Client: How does a binder cover a patch of nonpolar side chains while satisfying the charged and polar groups around it? That is the problem at this site on a bacterial HIT domain-containing protein, and I have a 70-residue minibinder for it.

The target sequence is: MHHKCLVCERISKILNHENPYFVAELETGYVVLGDFQFFKGYVLLLCKQHKTELHQLDEEFKVKFLKEMSEVAEAVHLAFQPKKINYEMLGNAYSHLHWHIIPRYEDDPNPLKPIWAMDSKIINAGETRPNDQELSELKEKLLNALKTTVDSDRLVI

The starting binder is: MEFFTEEELRAMMRKVVKMAGGDDNLFYALSDFSNYLLKNGVLKSREELLYARKAFVRFAKNSDERELLK

Structure prediction before any mutation:
Amino acid sequence: MHHKCLVCERISKILNHENPYFVAELETGYVVLGDFQFFKGYVLLLCKQHKTELHQLDEEFKVKFLKEMSEVAEAVHLAFQPKKINYEMLGNAYSHLHWHIIPRYEDDPNPLKPIWAMDSKIINAGETRPNDQELSELKEKLLNALKTTVDSDRLVI
Amino acid sequence: MEFFTEEELRAMMRKVVKMAGGDDNLFYALSDFSNYLLKNGVLKSREELLYARKAFVRFAKNSDERELLK
Repeated sequence: MHHKCLVCERISKILNHENPYFVAELETGYVVLGDFQFFKGYVLLLCKQHKTELHQLDEEFKVKFLKEMSEVAEAVHLAFQPKKINYEMLGNAYSHLHWHIIPRYEDDPNPLKPIWAMDSKIINAGETRPNDQELSELKEKLLNALKTTVDSDRLVI
Repeated sequence: MEFFTEEELRAMMRKVVKMAGGDDNLFYALSDFSNYLLKNGVLKSREELLYARKAFVRFAKNSDERELLK
């Protein structure tokens, strides 16, 4: 495990049952809700391996990881009915492979730009953090949708 | 509630370390092996799964314990 990797640290908390944003474990990754829900249903898929580029994954794992990203994105669509989904793997700040799956809605204040073009004081504002009830509801909606897009034997809750 | 002795947990973790073959795969191996144990009835419930995973994470984070398992 890599002590300086924030994604590895978040994974350790998931495995220790200490991450309240955890939704489900797939074969290649962990599905978590983003800490801030300005874009309601914003989800991350955290790669189970500490790799920093897709080409570093062996072929079988890589194909499954990309497929599972697509299955999670479809679940986000079913659960939250966005106008559009953004699929992003950037990694400049945190290089451990992770997908951002970001629902975009009709009332989006800046619909033609990536969300990172918005002021972080707005999208990461404290009031965009879900309370316990809101978090539970978001997790339940997404998990129910994941049960339809991911085979039951690949889904660990 | 002690579902497994420390010795039993270390034996399980030794297998995880061998499966991983290095730190990059440690949490992948941890997840995969504990899911396998649950599927095959060695871990009999989600409670036992979480109990074992807490020990495995502790072993993974403690460098002296991790070295002794190699």

Consultant: The binder's second and third helices lie against a target helix bearing Cys8, Ile11, Ser12 and Leu15, and reach neighbouring strands and loops. All structures and binding effects here are computed, not measured, and may be mistaken. Each trial makes a substitution in the best design so far, which I call the reference.

Client: The first trial is N25S in helix 2, where binder Asn25 only grazes target Gln49. Does the variant show enhanced affinity over the reference?

Consultant: No, predicted affinity is greatly diminished. Ser25 keeps no consistent contact with the target. Losing so faint a contact hardly explains so large a drop.

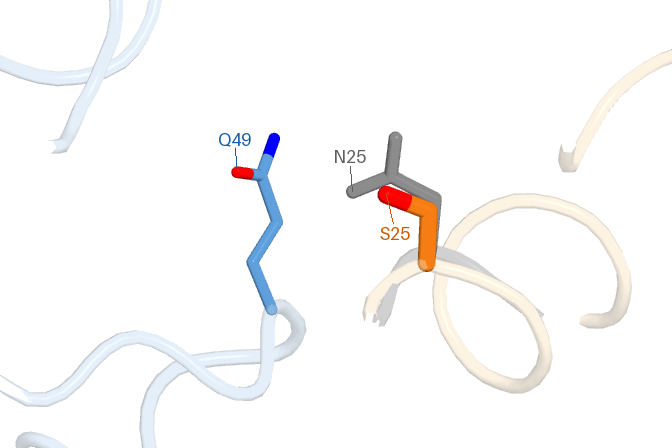
N25S beside target Gln49, with the old side chain in gray, the new one in orange and the target in blue. In every panel, a dashed line is a polar contact in that particular model; some don't hold up in repeat predictions, and the text doesn't count them.

Client: Binder Asp24, also in helix 2, hydrogen-bonds to target His2, forms a salt bridge with Lys51 and shares a backbone hydrogen bond with His50. Tell me whether D24L improves affinity.

Consultant: No, predicted affinity drops sharply, and the variant cannot be placed reliably on the target. Leucine's side chain cannot hydrogen-bond, so it probably suits these polar surroundings poorly.

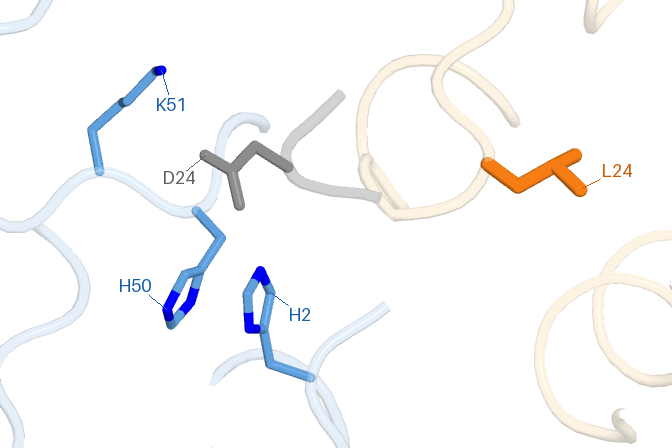
D24L laid onto the reference pose, with target His2, His50 and Lys51.

Client: Binder Leu30 in helix 2 rests against target Leu15. Is the L30F variant predicted to bind more strongly?

Consultant: No, it is predicted to bind far more weakly. Phe30 holds no lasting contact with the target, which suggests that a rigid ring fits badly where leucine sits.

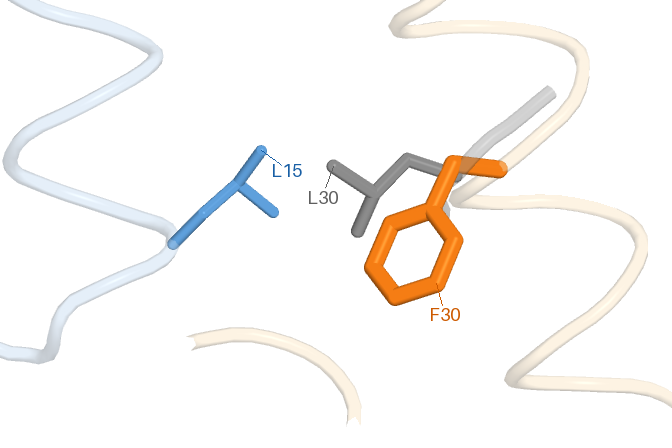
L30F beside target Leu15.

Client: Does L30Y, replacing that same leucine against target Leu15, represent an improvement in binding?

Consultant: No, the prediction is a large regression, with no dependable binding arrangement. Both aromatic substitutions fare badly, so the ring's bulk or shape is a likelier cause than the hydroxyl.

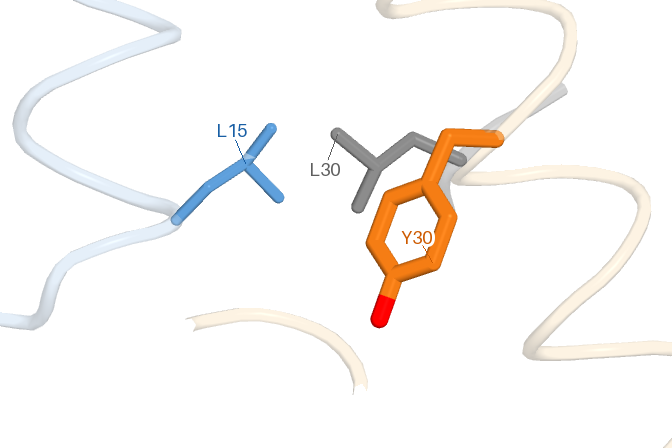
L30Y beside target Leu15.

Client: In helix 3, binder Leu50 lies against target His17. Is L50P expected to enhance or reduce affinity?

Consultant: It is expected to reduce it severely, and the binder's placement becomes uncertain. Proline lacks a backbone amide hydrogen and restricts the chain's geometry, so it probably distorts the helix.

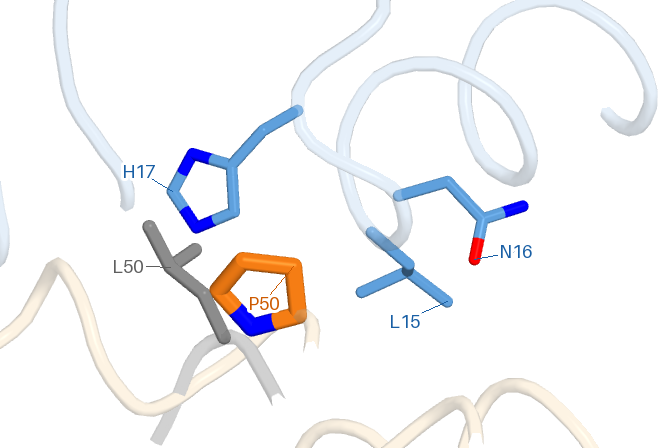
L50P with target Leu15, Asn16 and His17.

Client: Binder Arg53 in helix 3 leans on target Leu15 and forms a salt bridge with Glu25. Predict the consequence of R53K for target engagement.

Consultant: Much weaker engagement is predicted, and no trustworthy pose emerges. Lysine keeps the charge, so arginine's reach and its flat, hydrogen-bonding guanidinium group seem to matter as well.

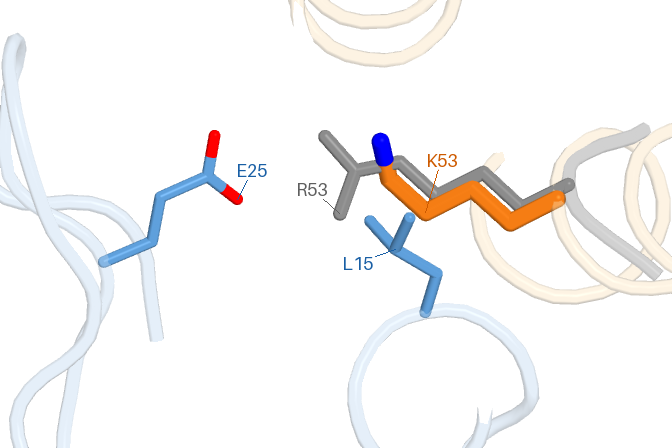
R53K laid onto the reference pose, with target Leu15 and Glu25.

Client: Back at binder Leu30 and its contact with target Leu15, does L30M show enhanced affinity over the reference?

Consultant: Yes, predicted affinity is enhanced, and this variant becomes the reference. Met30 still meets Leu15, although binder Asp23 loses its backbone hydrogen bond to target Met1. A flexible, unbranched nonpolar chain may settle against Leu15 more comfortably than leucine or a ring.

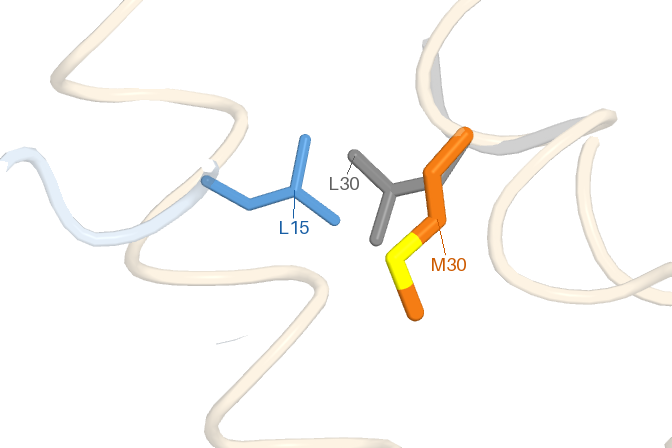
L30M beside target Leu15.

Client: Binder Ser31 in helix 2 hydrogen-bonds to target Tyr30 and touches Lys48. Can you say whether S31R improves affinity?

Consultant: No, computed affinity falls steeply, with no clear docking arrangement. Arginine is probably too large for a space where serine's small hydroxyl already reaches its partner.

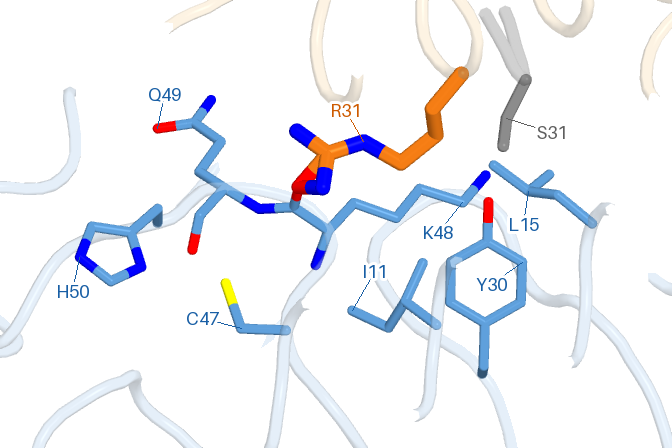
S31R among target residues including Leu15, Tyr30 and Lys48.

Client: Is L50I, at the binder leucine touching target His17, predicted to bind more strongly?

Consultant: Yes, it is predicted to bind more strongly, so Ile50 joins Met30 in the reference. It touches His17 just as leucine does. The local fit may differ, but the contacts alone do not explain the gain.

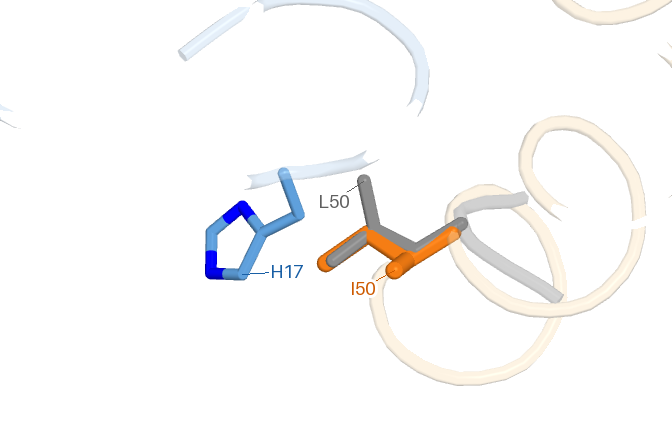
L50I beside target His17.

Client: In this reference, binder Asp24 rests on target His50 and shares a backbone hydrogen bond with it. Does D24N represent an improvement?

Consultant: No, modelled binding is neither better nor worse, and Asp24 stays. Asn24 instead lies against target His2 and hydrogen-bonds to it. Taken with D24L, this suggests that polarity matters more here than negative charge.

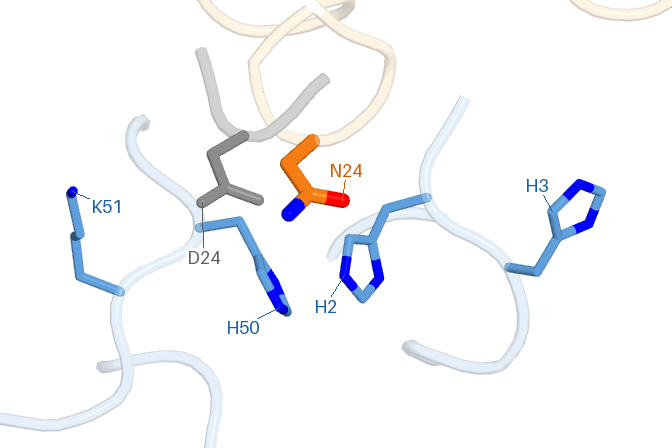
D24N with target His2, His3, His50 and Lys51.

Client: Next door in helix 2, binder Asp23 just brushes target His2. Is D23E expected to be affinity-enhancing or affinity-reducing?

Consultant: It is expected to be neither, so the reference stands. Glu23 touches target Met1 and hydrogen-bonds to its backbone. A bond to a potentially mobile chain end may be worth little when water competes for it.

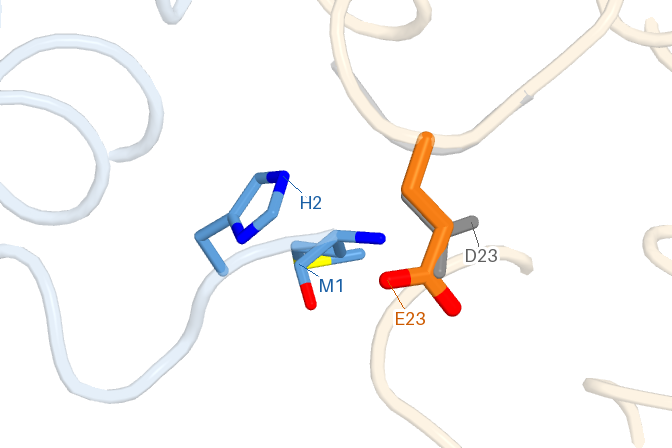
D23E with target Met1 and His2.

Client: Binder Lys61 in helix 3 has a salt bridge with target Glu9 and a hydrogen bond to Ser12. What is the predicted consequence of K61I for engagement?

Consultant: Probably no change in modelled engagement, and Lys61 is kept. Ile61 gives up both polar interactions and rests against target Met1. Either the new nonpolar contact compensates, or the position contributes little.

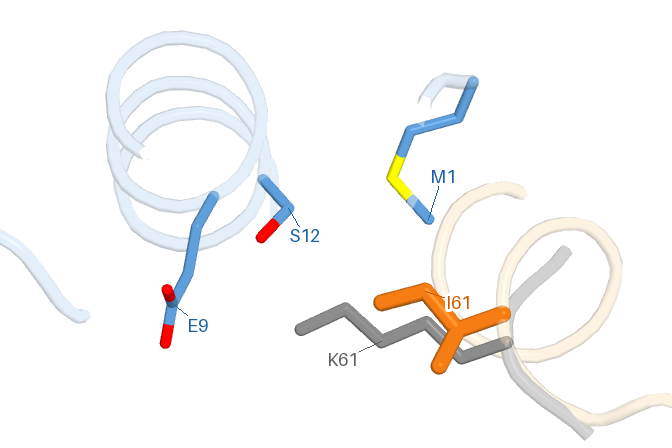
K61I with target Met1, Glu9 and Ser12.

Client: Binder Phe27 in helix 2 nestles among target Cys8, Ile11, Ser12 and Leu15. Does F27Q show enhanced affinity over the reference?

Consultant: No, predicted affinity is much diminished, and the binder finds no convincing position. Glutamine would put an amide against a largely nonpolar patch, probably shedding water without gaining enough hydrogen bonds in return.

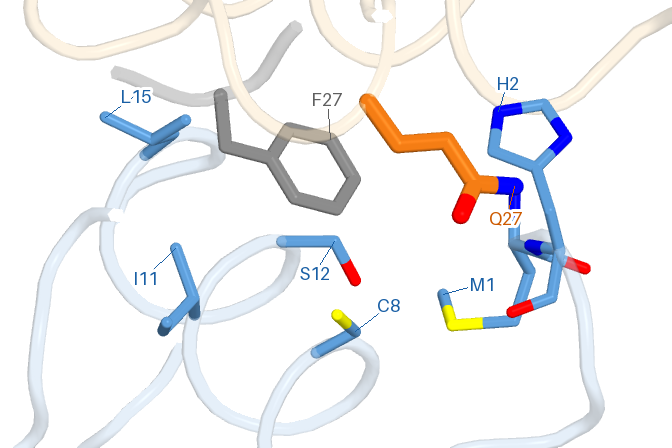
F27Q laid onto the reference pose, with target residues including Cys8, Ile11, Ser12 and Leu15.

Client: Binder Ile50 sits against target His17. Tell me whether I50R improves affinity.

Consultant: No, predicted affinity is steady, and Ile50 remains. Arg50 also lies against His17, while binder Asp24 loses its backbone hydrogen bond with target His50. Arginine's hydrocarbon stem may stand in for isoleucine, so branching does not seem essential.

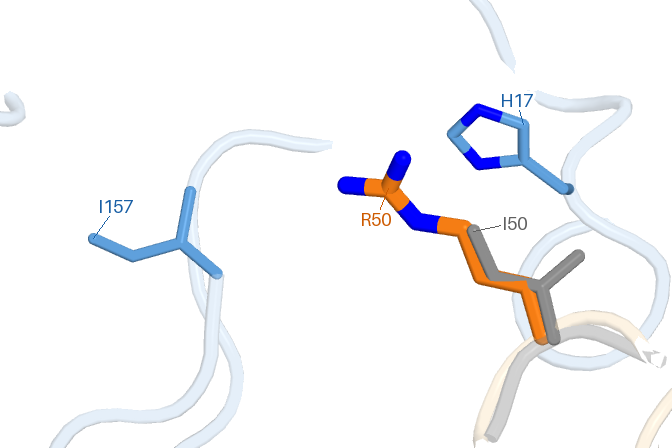
I50R with target His17 and Ile157.

Client: R53T replaces the binder arginine that spans target Leu15 and Glu25. Is this variant predicted to bind more strongly?

Consultant: No, it is predicted to bind far more weakly, and its pose is unresolved. Threonine is short and uncharged, so it cannot form the salt bridge and probably falls short of Leu15. Together with R53K, that points to a preference for arginine itself.

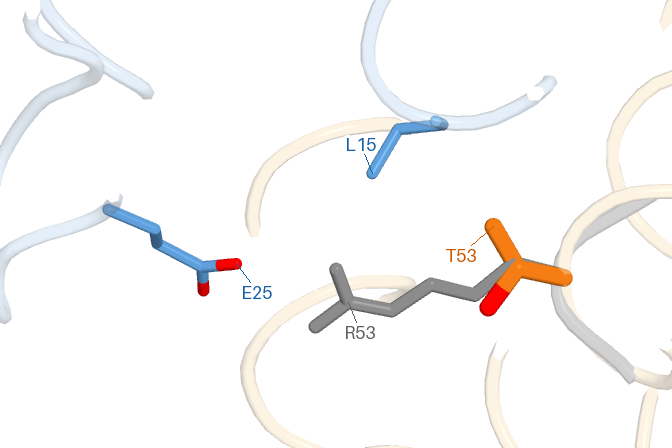
R53T laid onto the reference pose, with target Leu15 and Glu25.

Client: Binder Asn35 in helix 2 also engages target Glu25, through a hydrogen bond. Does N35F represent an improvement in binding?

Consultant: No, it is a predicted regression. Phe35 trades that bond for contact with target Val156. Elsewhere, binder Ser31 gains a hydrogen bond to target Glu25, and binder Asp23 regains its backbone bond with target Met1. Binder Asp24 now touches target His2 but loses its backbone bond with His50. The gains apparently fail to cover the losses, though so many shifts leave the cause uncertain.

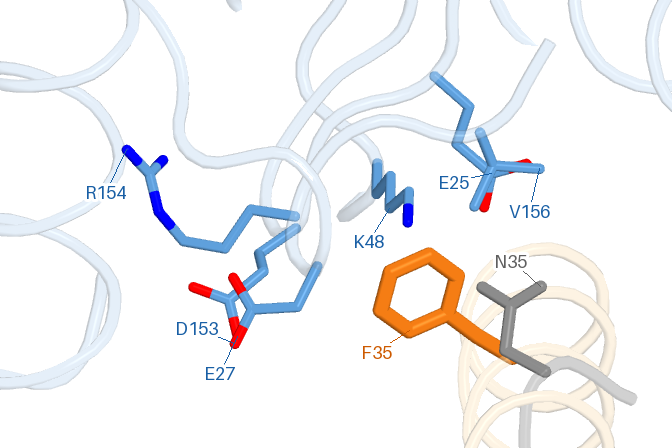
N35F among target residues including Glu25, Glu27, Lys48 and Val156.

Client: Take F27L, at the binder ring covering target Cys8, Ile11, Ser12 and Leu15. Is it expected to enhance or reduce affinity?

Consultant: It is expected to enhance it, and Leu27 enters the reference. It keeps Cys8, Ile11 and Ser12, and touches target Met1 in place of Leu15. Binder Asp24 loses its backbone bond with target His50. Leucine plausibly preserves the nonpolar cover that glutamine lacks, but why it surpasses phenylalanine is unclear.

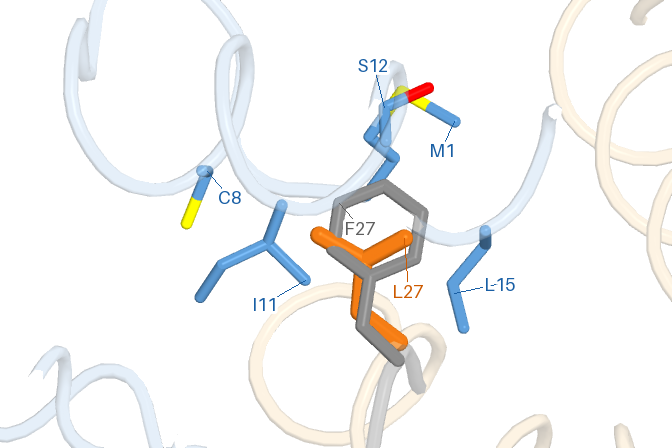
F27L with target Met1, Cys8, Ile11, Ser12 and Leu15.

Client: With binder Leu27 against target Met1, Cys8, Ile11 and Ser12, predict the consequence of L27Y for engagement.

Consultant: No real change in engagement is predicted, so Leu27 stays. Tyr27 keeps those partners and also reaches target Leu15. The patch seems to accept a ring as well as an aliphatic chain, so smaller size alone is unlikely to explain leucine's advantage over phenylalanine.

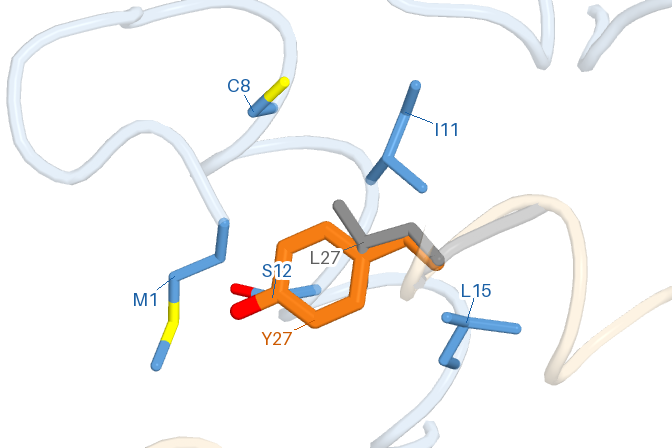
L27Y with target Met1, Cys8, Ile11, Ser12 and Leu15.

Client: Which design is best overall?

Consultant: The one carrying F27L, L30M and L50I. Its predicted binding is far better than the starting binder's, and its interface is modelled with confidence.

Its sequence is: MEFFTEEELRAMMRKVVKMAGGDDNLLYAMSDFSNYLLKNGVLKSREELIYARKAFVRFAKNSDERELLK

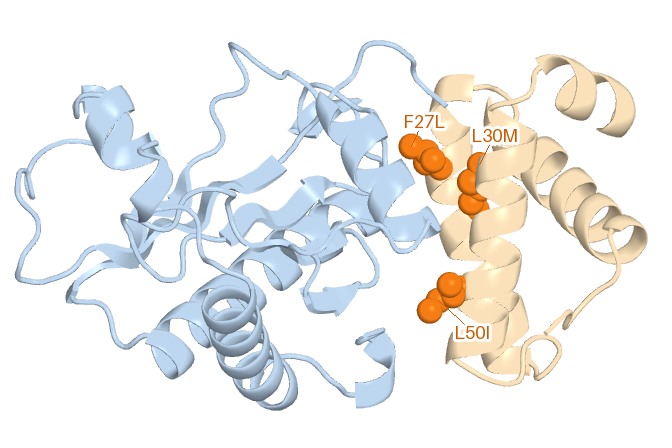
The whole final complex, with the target in pale blue, the binder in pale orange and the side chains from F27L, L30M and L50I as orange spheres.

Client: What does this target want from a binder?

Consultant: The predictions favor well-fitted nonpolar cover over the target helix. Binder position 27 takes leucine, or comparably tyrosine, against target Met1, Cys8, Ile11 and Ser12. Position 30 does best with methionine against target Leu15, and position 50 with isoleucine or arginine against target His17.

Around that patch, they favor keeping the polar partners: binder Arg53 and Asn35 for target Glu25, the small Ser31 for target Tyr30, and aspartate or asparagine at binder position 24. Binder Asn25 is also preferred to serine, for reasons the contacts leave open. Binder Tyr28, Arg46, Lys54 and Val57 complete the interface, but no trial tests them, and the substitutions at 23 and 61 make little predicted difference.

On the binder, the predictions argue against glutamine at 27, aromatic rings at 30, proline at 50, arginine at 31, nonpolar replacements at 24 or 35, and exchanging Arg53 even for lysine. They reward modest changes of shape at existing nonpolar contacts, with the polar bonds to target Glu25 and Tyr30 left in place.